The starting design was an 80-residue minibinder modelled against CysQ, a 3'(2'),5'-bisphosphate nucleotidase from Gammaproteobacteria. It sat with its fourth strand paired alongside a strand of the target.

Target sequence: MENQQATLGVIYAPVLERFYYGVLGEGAWKKQGPAEAEAIQVQAKLRSPAIVAGSRSHAGNSLIKFLENIGPHQLTSMGSSLKFCLVAEGSADLYPRLGLTSEWDTAAAQAVVEAAGGKITMLDMQPLRYNTKDSLLNPFFFVFGDSSVDWSQYLEREKE

Starting design: MDGIRIHLRAPRDNDDKELDIDVKIHEDGKRLHFRFPRKKGGNYDYIAVVVEFDEDLDYFTAEELKKIAEGIYEVLKEIR

The predicted pose of the binder on its target:
Amino acid sequence: MENQQATLGVIYAPVLERFYYGVLGEGAWKKQGPAEAEAIQVQAKLRSPAIVAGSRSHAGNSLIKFLENIGPHQLTSMGSSLKFCLVAEGSADLYPRLGLTSEWDTAAAQAVVEAAGGKITMLDMQPLRYNTKDSLLNPFFFVFGDSSVDWSQYLEREKE
Amino acid sequence: MDGIRIHLRAPRDNDDKELDIDVKIHEDGKRLHFRFPRKKGGNYDYIAVVVEFDEDLDYFTAEELKKIAEGIYEVLKEIR
């Protein structure tokens, strides 16, 4: 795929008996077991402490420093695709991914997050773009609900 | 890495319709990815589906495949 984004995304976790799905321009939903799907949306106003999808156990130095810089926060973790869904459903405020991914890893989740009113950006806060050359590797990214926040301000800075 | 592309051809009237379905298993062995072309009255290029498991997948039982197919169908049925 070139720079196209999926307009409909589905994330299915069979062991959890859980679906998340999003249709750009229409909405996002969560279906838990046999229950009817329920509409979901991001948490539009950043909480304090911030709820961050992630784990320190495999965090690189950049992520550790970033987490220190954002101040008070609580970590929550799930499988890779499900971290996007925590933001989409409003259970997390931020998912910072400071490690390599591929376009395959993010395509469905991006549709869900954006349909829920959230954003996925590169670390410079510009919209996430996939295949910018011949590589399918994504840049590092943020996933978040509160569009007024500039998360790049908390990245490790070079010497001032 | 890579996926495989499944090419489907569905004849109708005086023309054939063709679609490619891309399938990939993530290198962590825990995620199964599909991309389905979507051709329905609107602007759109594909439906992205991810199925995520708790452990590495060496193989699927028929029952697991059935549950996956039924689950996906249930959700897509609600989407027009």

Binder residues A48, V50 and E52 made backbone hydrogen bonds with target L8, V10 and Y12. The binder's second and third strands gathered around target W104 and its acidic neighbours E103 and D105, while the binder's helix rested on a hydrophobic patch that included target V10, F19 and Y21.

All structures, and all verdicts on whether binding rose, fell or held, came from computation rather than measurement. Each mutant was made from the best design so far, called the baseline, and compared with it.

## Mutant 1: E52V

E52V was flagged as a predicted loss of affinity. Besides pairing its backbone with target Y12, this fourth-strand glutamate had lain against target G79 and hydrogen-bonded to S80 and S81 at the start of a helix. A carboxylate suits the free backbone NH groups at such a site, and valine probably failed for lack of one. The mutant could not be placed reliably and was dropped.

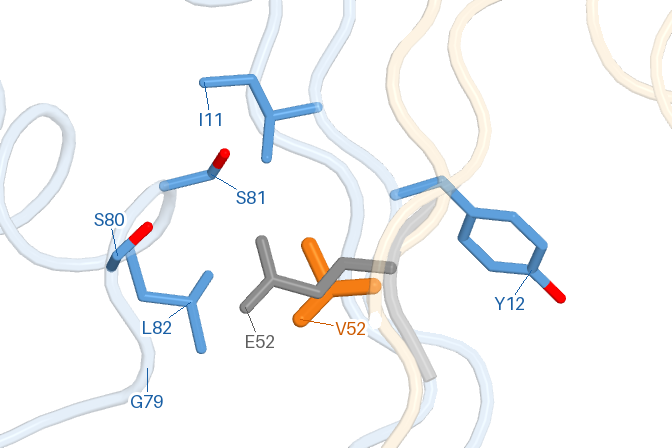
E52V near target Y12, G79, S80 and S81, with the old side chain gray, the new one orange and target residues blue. Each close-up shows one of several predicted models, with close polar atoms joined by dashes; the text goes by what most predictions agree on, which may be fewer bonds.

## Mutant 2: R35T

With R35T installed, the design was predicted to be an inferior binder. On the third strand, arginine had rested against target W104 and formed a salt bridge with target E103. Short, neutral threonine presumably could replace neither interaction. No dependable binding mode emerged, and arginine stayed.

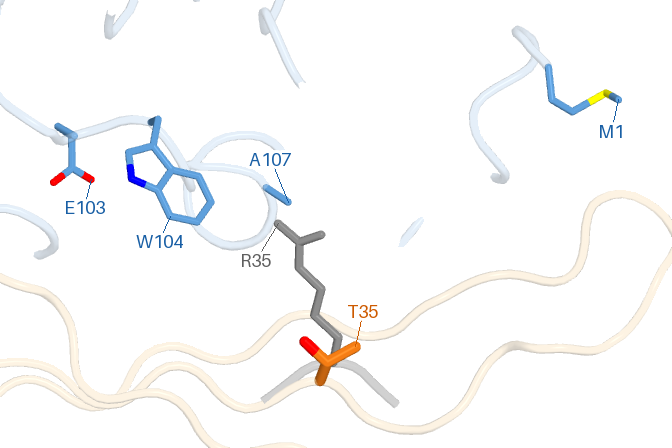
R35T beside target E103, W104 and A107.

## Mutant 3: V50T+K67R

Against the baseline, V50T+K67R was computed to be better. Binder T50 kept the backbone bonds to target V10 and Y12 and added packing against I11. In the binder's helix, K67 had only grazed target Y12, and R67 made no lasting contact.

Elsewhere, binder H33 gained a hydrogen bond to target D105, while binder R35 lost its salt bridge and binder D22 and Y46 left target W104 and Q5, respectively. The contacts made T50 the likelier contributor, but neither edit was tested alone. Both entered the new baseline.

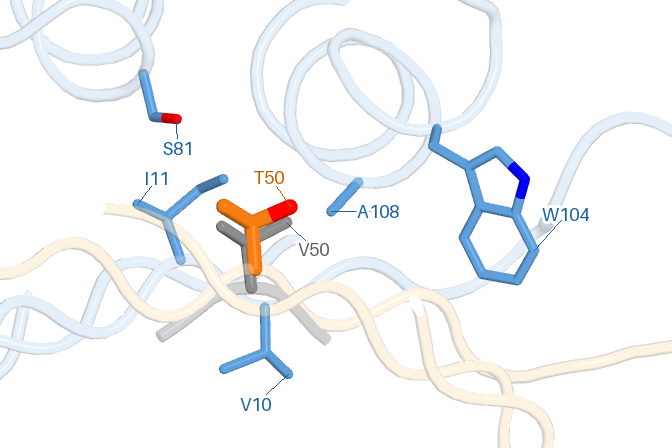
V50T among target V10, I11, S81 and W104.

## Mutant 4: R35Q

If edited by R35Q, the binder was expected to hold the target less strongly. The mutant had no convincing placement and was set aside. Binder R35 now touched only target W104, so loss of the E103 salt bridge could not be the explanation. A positive charge near the indole ring, which glutamine lacks, may have mattered in its own right.

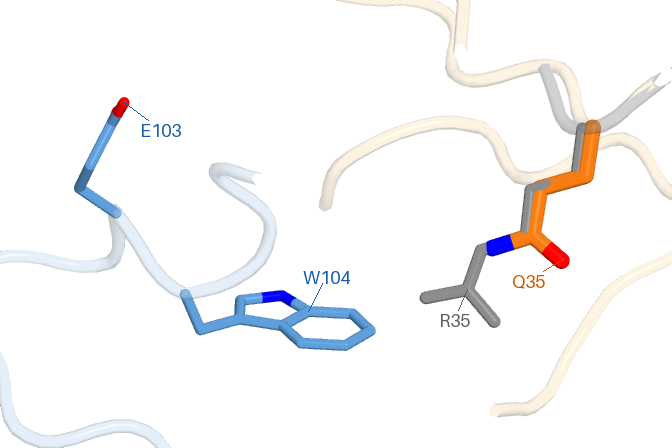
R35Q with target E103 and W104.

## Mutant 5: D45Q+A48L

Where D45Q+A48L was made, predicted affinity slipped. On the fourth strand, D45 had hydrogen-bonded to target T7, and A48 had fitted against target A107 and A108 while pairing with L8 and V10. Leucine may have been too bulky for that space, but with two edits and no trustworthy model of the complex, the cause remained open. Neither was kept.

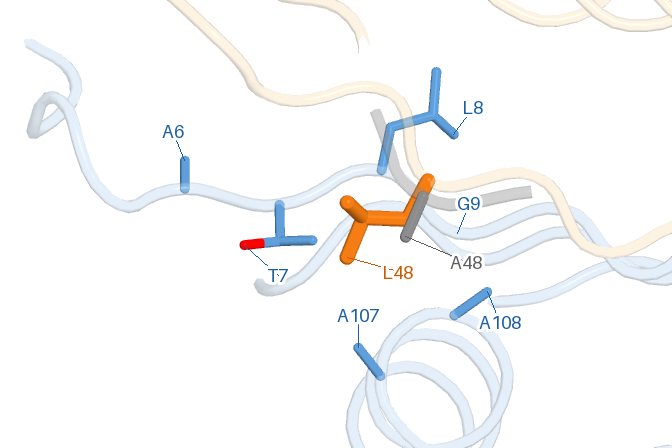
A48L among target A6, L8, A107 and A108.

## Mutant 6: H33Y

H33Y registered as making little difference to predicted affinity. The third-strand histidine had lain on target W104 and hydrogen-bonded to its backbone and to target D105. Tyrosine lost the backbone bond but kept the one to D105 and packed against both residues, while binder D45 lost its packing on target T7. One polar aromatic ring apparently stood in for another, and the baseline retained histidine.

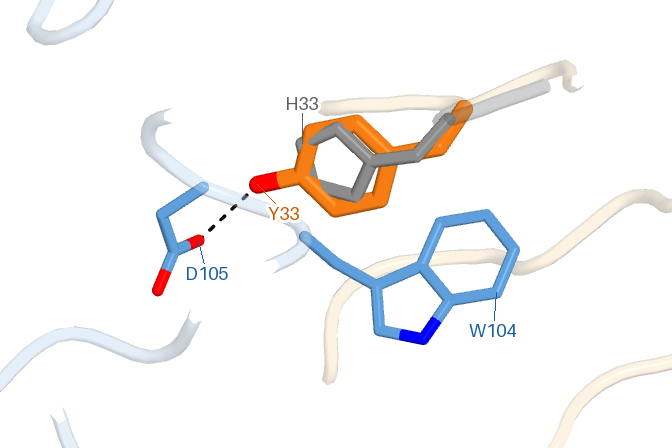
H33Y beside target W104 and D105.

## Mutant 7: T50I

With T50I in place, the modelled binder proved inferior. Threonine had sat in the middle of the paired strand, touching target I11, and the isoleucine mutant found no well-defined fit. Both residues are branched and favor strands, so the extra bulk or the missing hydroxyl was a likelier cause than backbone preference. T50 remained.

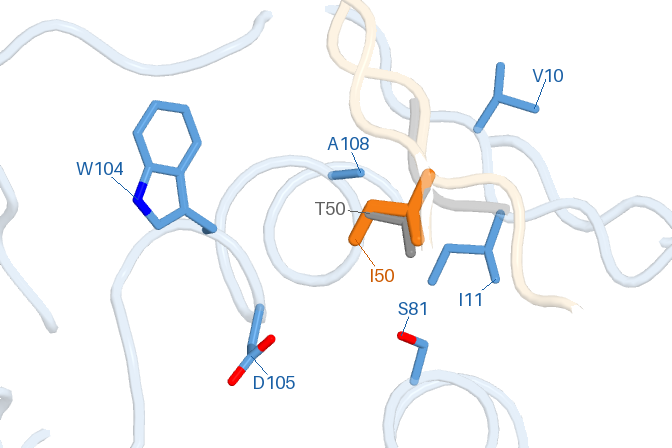
T50I among target V10, I11, S81 and D105.

## Mutant 8: K24S

Compared with the baseline, K24S came out worse in prediction and was discarded. This second-strand position touched target W104 as either lysine or serine. Elsewhere, binder Y46 regained target Q5 and binder R38 lost target L8. A long, cationic side chain may have covered the indole better, although the contacts did not clearly explain the loss.

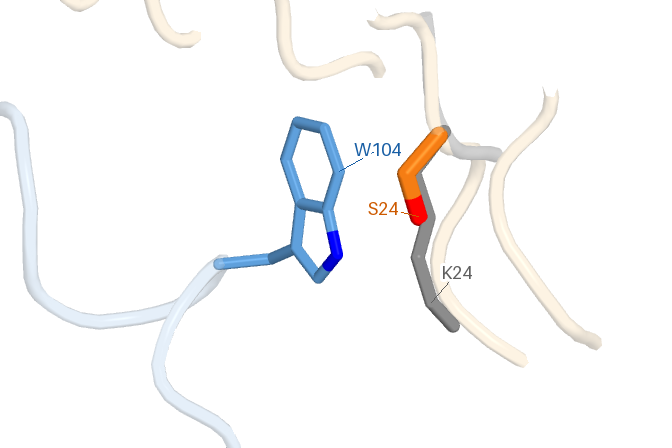
K24S next to target W104.

## Mutant 9: E78Q

Edited by E78Q, the binder was expected to bind about as strongly as before. In the binder's helix, E78 had hydrogen-bonded to target Y21 in the starting design but had no stable partner in this baseline. Glutamine restored that bond to no evident benefit, perhaps because such bonds must compete with water. The edit was not adopted.

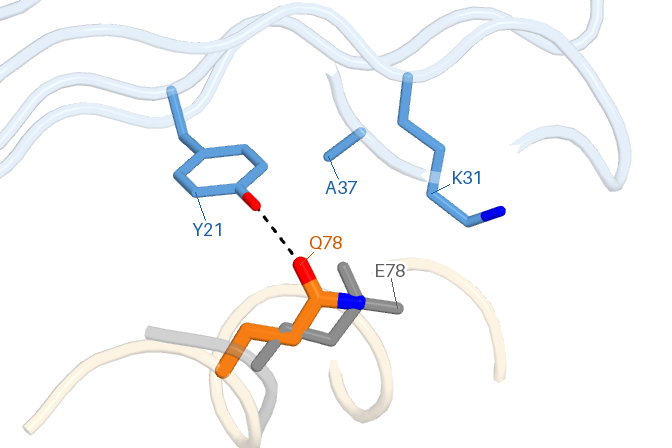
E78Q near target Y21, K31 and A37.

## Mutant 10: H33R

Where H33R was introduced, computed affinity fell. Histidine had engaged both target W104 and D105, whereas the arginine mutant gave no credible bound structure. Arginine might seem a natural partner for aspartate, but the tolerance of tyrosine suggested that this site preferred a hydrogen-bonding ring to a long, flexible cation. Histidine was kept.

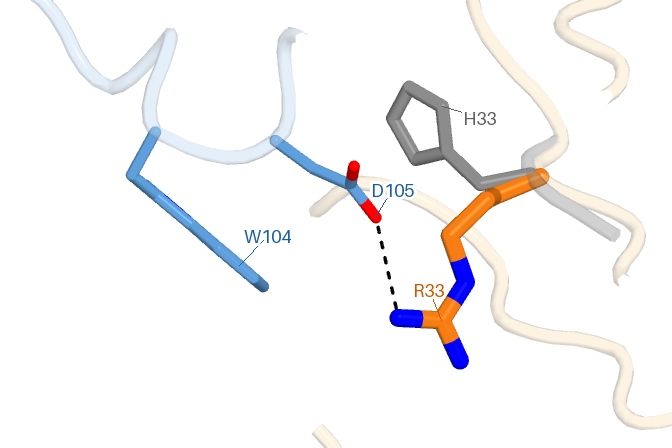
H33R with target W104 and D105.

## Mutant 11: M1L+Y46D

M1L+Y46D was marked as roughly neutral for predicted affinity. The binder's first residue, in a loop, touched target W104 before and after. On the fourth strand, D46 kept tyrosine's contact with target A6 and added a backbone bond to T7. Binder D2 gained a hydrogen bond to target W104, but binder R38 lost target T7 and L8, and binder D45 stopped packing on T7. Gains and losses may have cancelled, and the baseline stood.

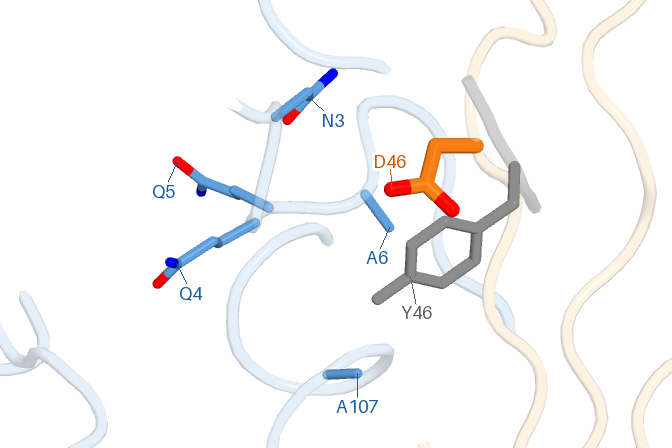
Y46D near target Q4, Q5, A6 and A107.

## Mutant 12: D45I+V49E

Carrying D45I+V49E, the design was predicted to be a far inferior binder. Binder D45 had bonded to target T7, and binder V49 had packed against target V10 within the strand pairing. Burying a charge against a hydrophobic residue is costly, which made V49E a plausible culprit. The mutant's position on the target was uncertain, however, and a share for D45I could not be excluded. Both edits were dropped.

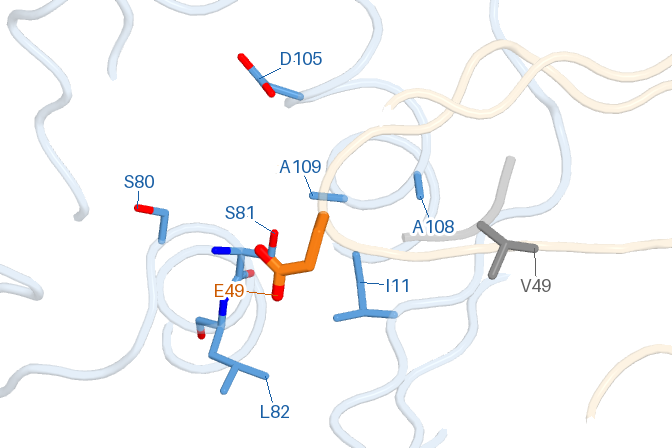
V49E laid onto the earlier design's pose, with target I11, S81, L82, D105 and A108.

## Mutant 13: L76N

Set against the baseline, L76N was computed to be worse. This leucine in the binder's helix had only brushed target L8 and V10. Asparagine still brushed L8, while binder R38 lost its contact there. Such light contacts explained little; a polar residue with low helix propensity may instead have unsettled the binder's own packing. Leucine stayed.

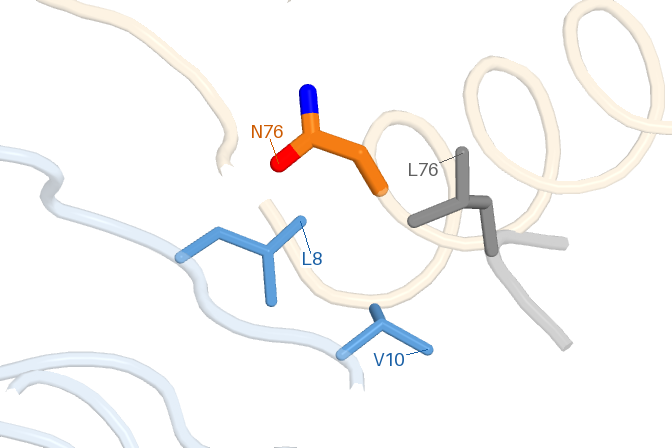
L76N near target L8 and V10.

## Mutant 14: R35K

Given R35K, the binder was expected to hold the target about as strongly. Lysine lay against target W104 as arginine had. Since threonine and glutamine had both fared worse, the useful feature appeared to be a long, positively charged side chain, consistent with a cation–π interaction. With nothing gained, the baseline kept arginine.

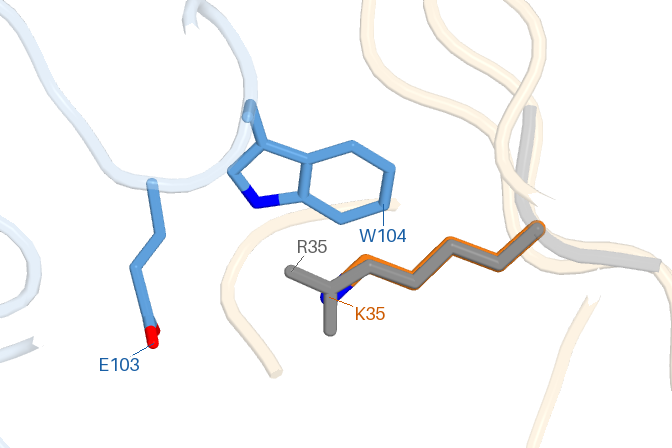
R35K beside target E103 and W104.

## Mutant 15: A48P

Where A48P was made, predicted affinity climbed. Proline has no backbone NH, and the hydrogen bond to target L8 disappeared, but the bond to V10 and the packing on A107 and A108 survived, joined by contact with target A6. Binder H33 also packed against target D105, while binder R38 lost target L8 and binder D45 lost target T7.

Proline often disrupts strands, yet here its compact ring may have filled a small space and stiffened the backbone enough to outweigh those losses. The mutant became the baseline.

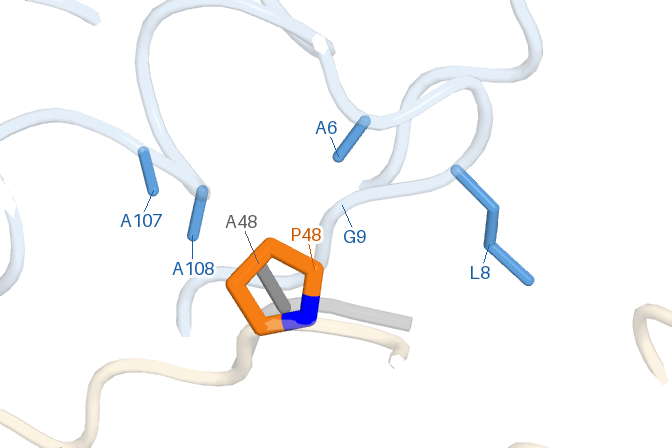
A48P among target A6, L8, A107 and A108.

## Mutant 16: V75F

V75F was flagged as a predicted gain in affinity. In the baseline, this valine on the binder's helix reached only target F19, whereas phenylalanine spanned V10, F19 and Y21. The larger ring probably buried more of this hydrophobic, aromatic face of the target's sheet. The edit was carried forward.

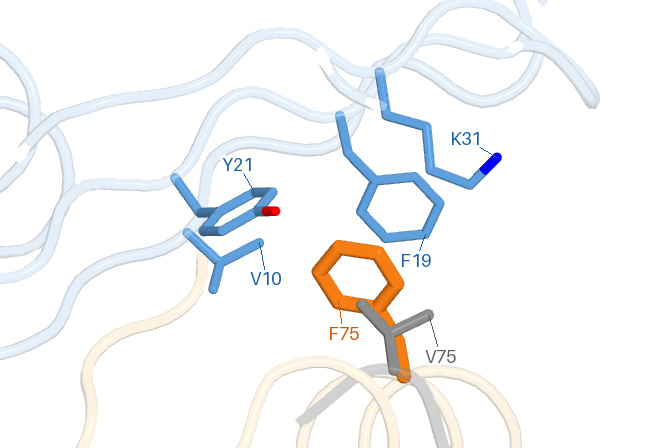
V75F with target V10, F19 and Y21.

## Mutant 17: G71R

With G71R installed, the design was modelled as a superior binder. Glycine, one helical turn from binder F75, had made no persistent contact, while arginine lay against target Y12 and F19. Its long chain and flat, charged tip suit aromatic rings, and replacing glycine may also have steadied the helix. R71 joined the baseline.

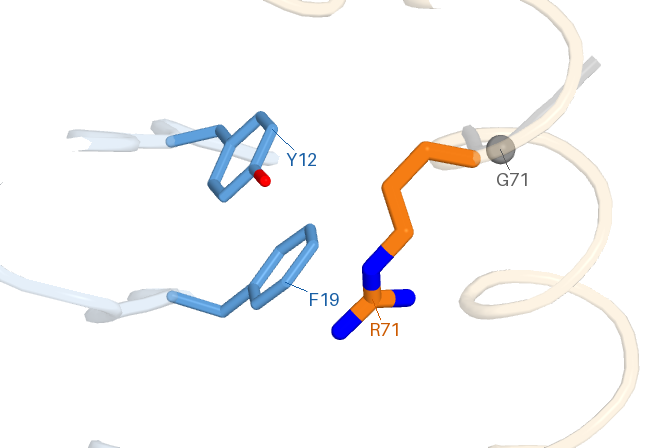
G71R beside target Y12 and F19.

## Mutant 18: D16E

Relative to the baseline, D16E was computed to be about equivalent. Neither residue at this binder loop position held any contact with the target, so lengthening the side chain while keeping its charge presumably left the interface undisturbed. The edit was not retained.

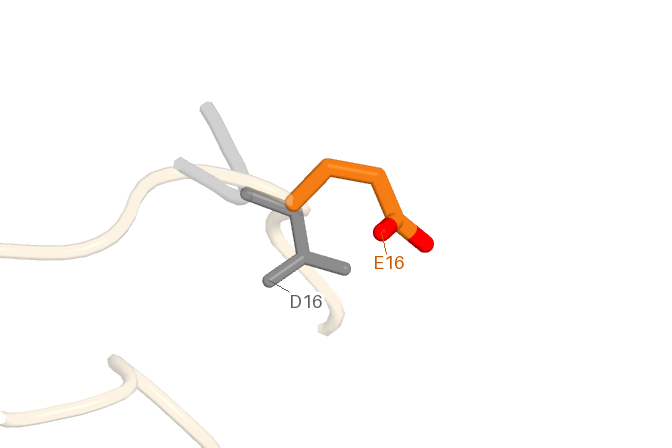
D16E, with no target residue close enough to be drawn.

## The resulting design

The best design was mutant 17, which carried A48P+V50T+K67R+G71R+V75F. It was predicted to bind far better than the starting design, and its interface was modelled with confidence.

Final design: MDGIRIHLRAPRDNDDKELDIDVKIHEDGKRLHFRFPRKKGGNYDYIPVTVEFDEDLDYFTAEELKRIAERIYEFLKEIR

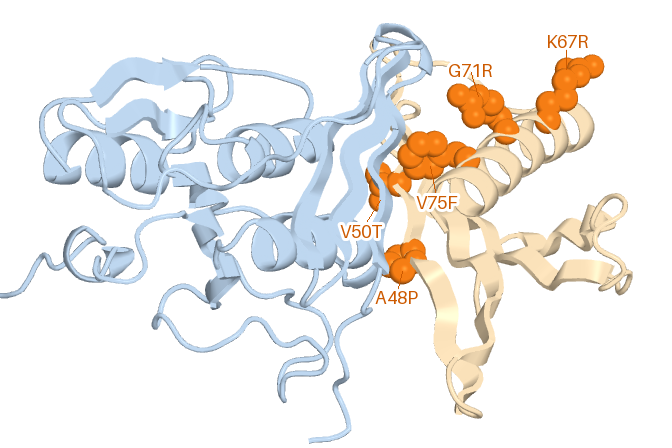
The whole final complex, with the target pale blue, the binder pale orange and the side chains that differ from the start as orange spheres.

## What the predictions favored

The predictions favored a binder strand paired with target V10 and Y12, bearing compact proline at position 48, hydrophobic valine at 49, threonine over isoleucine at 50, and glutamate at 52 to hydrogen-bond with target S80 and S81. Around target W104 and D105, they favored a polar aromatic ring at binder position 33 and long, positive side chains at 24 and 35. Over target Y12, F19 and Y21, they rewarded larger side chains from the binder's helix, namely arginine at 71 and phenylalanine at 75.

The changes to avoid in the binder were valine at 52, shorter neutral residues at 24 or 35, arginine at 33, isoleucine at 50 and asparagine at 76. Bulk at 48 and a negative charge at 49 were also suspect, although each was tried only alongside an edit at 45. An added hydrogen bond at the margin did not by itself improve predicted binding, whereas every improved mutant kept the central strand pairing and added packing against the target.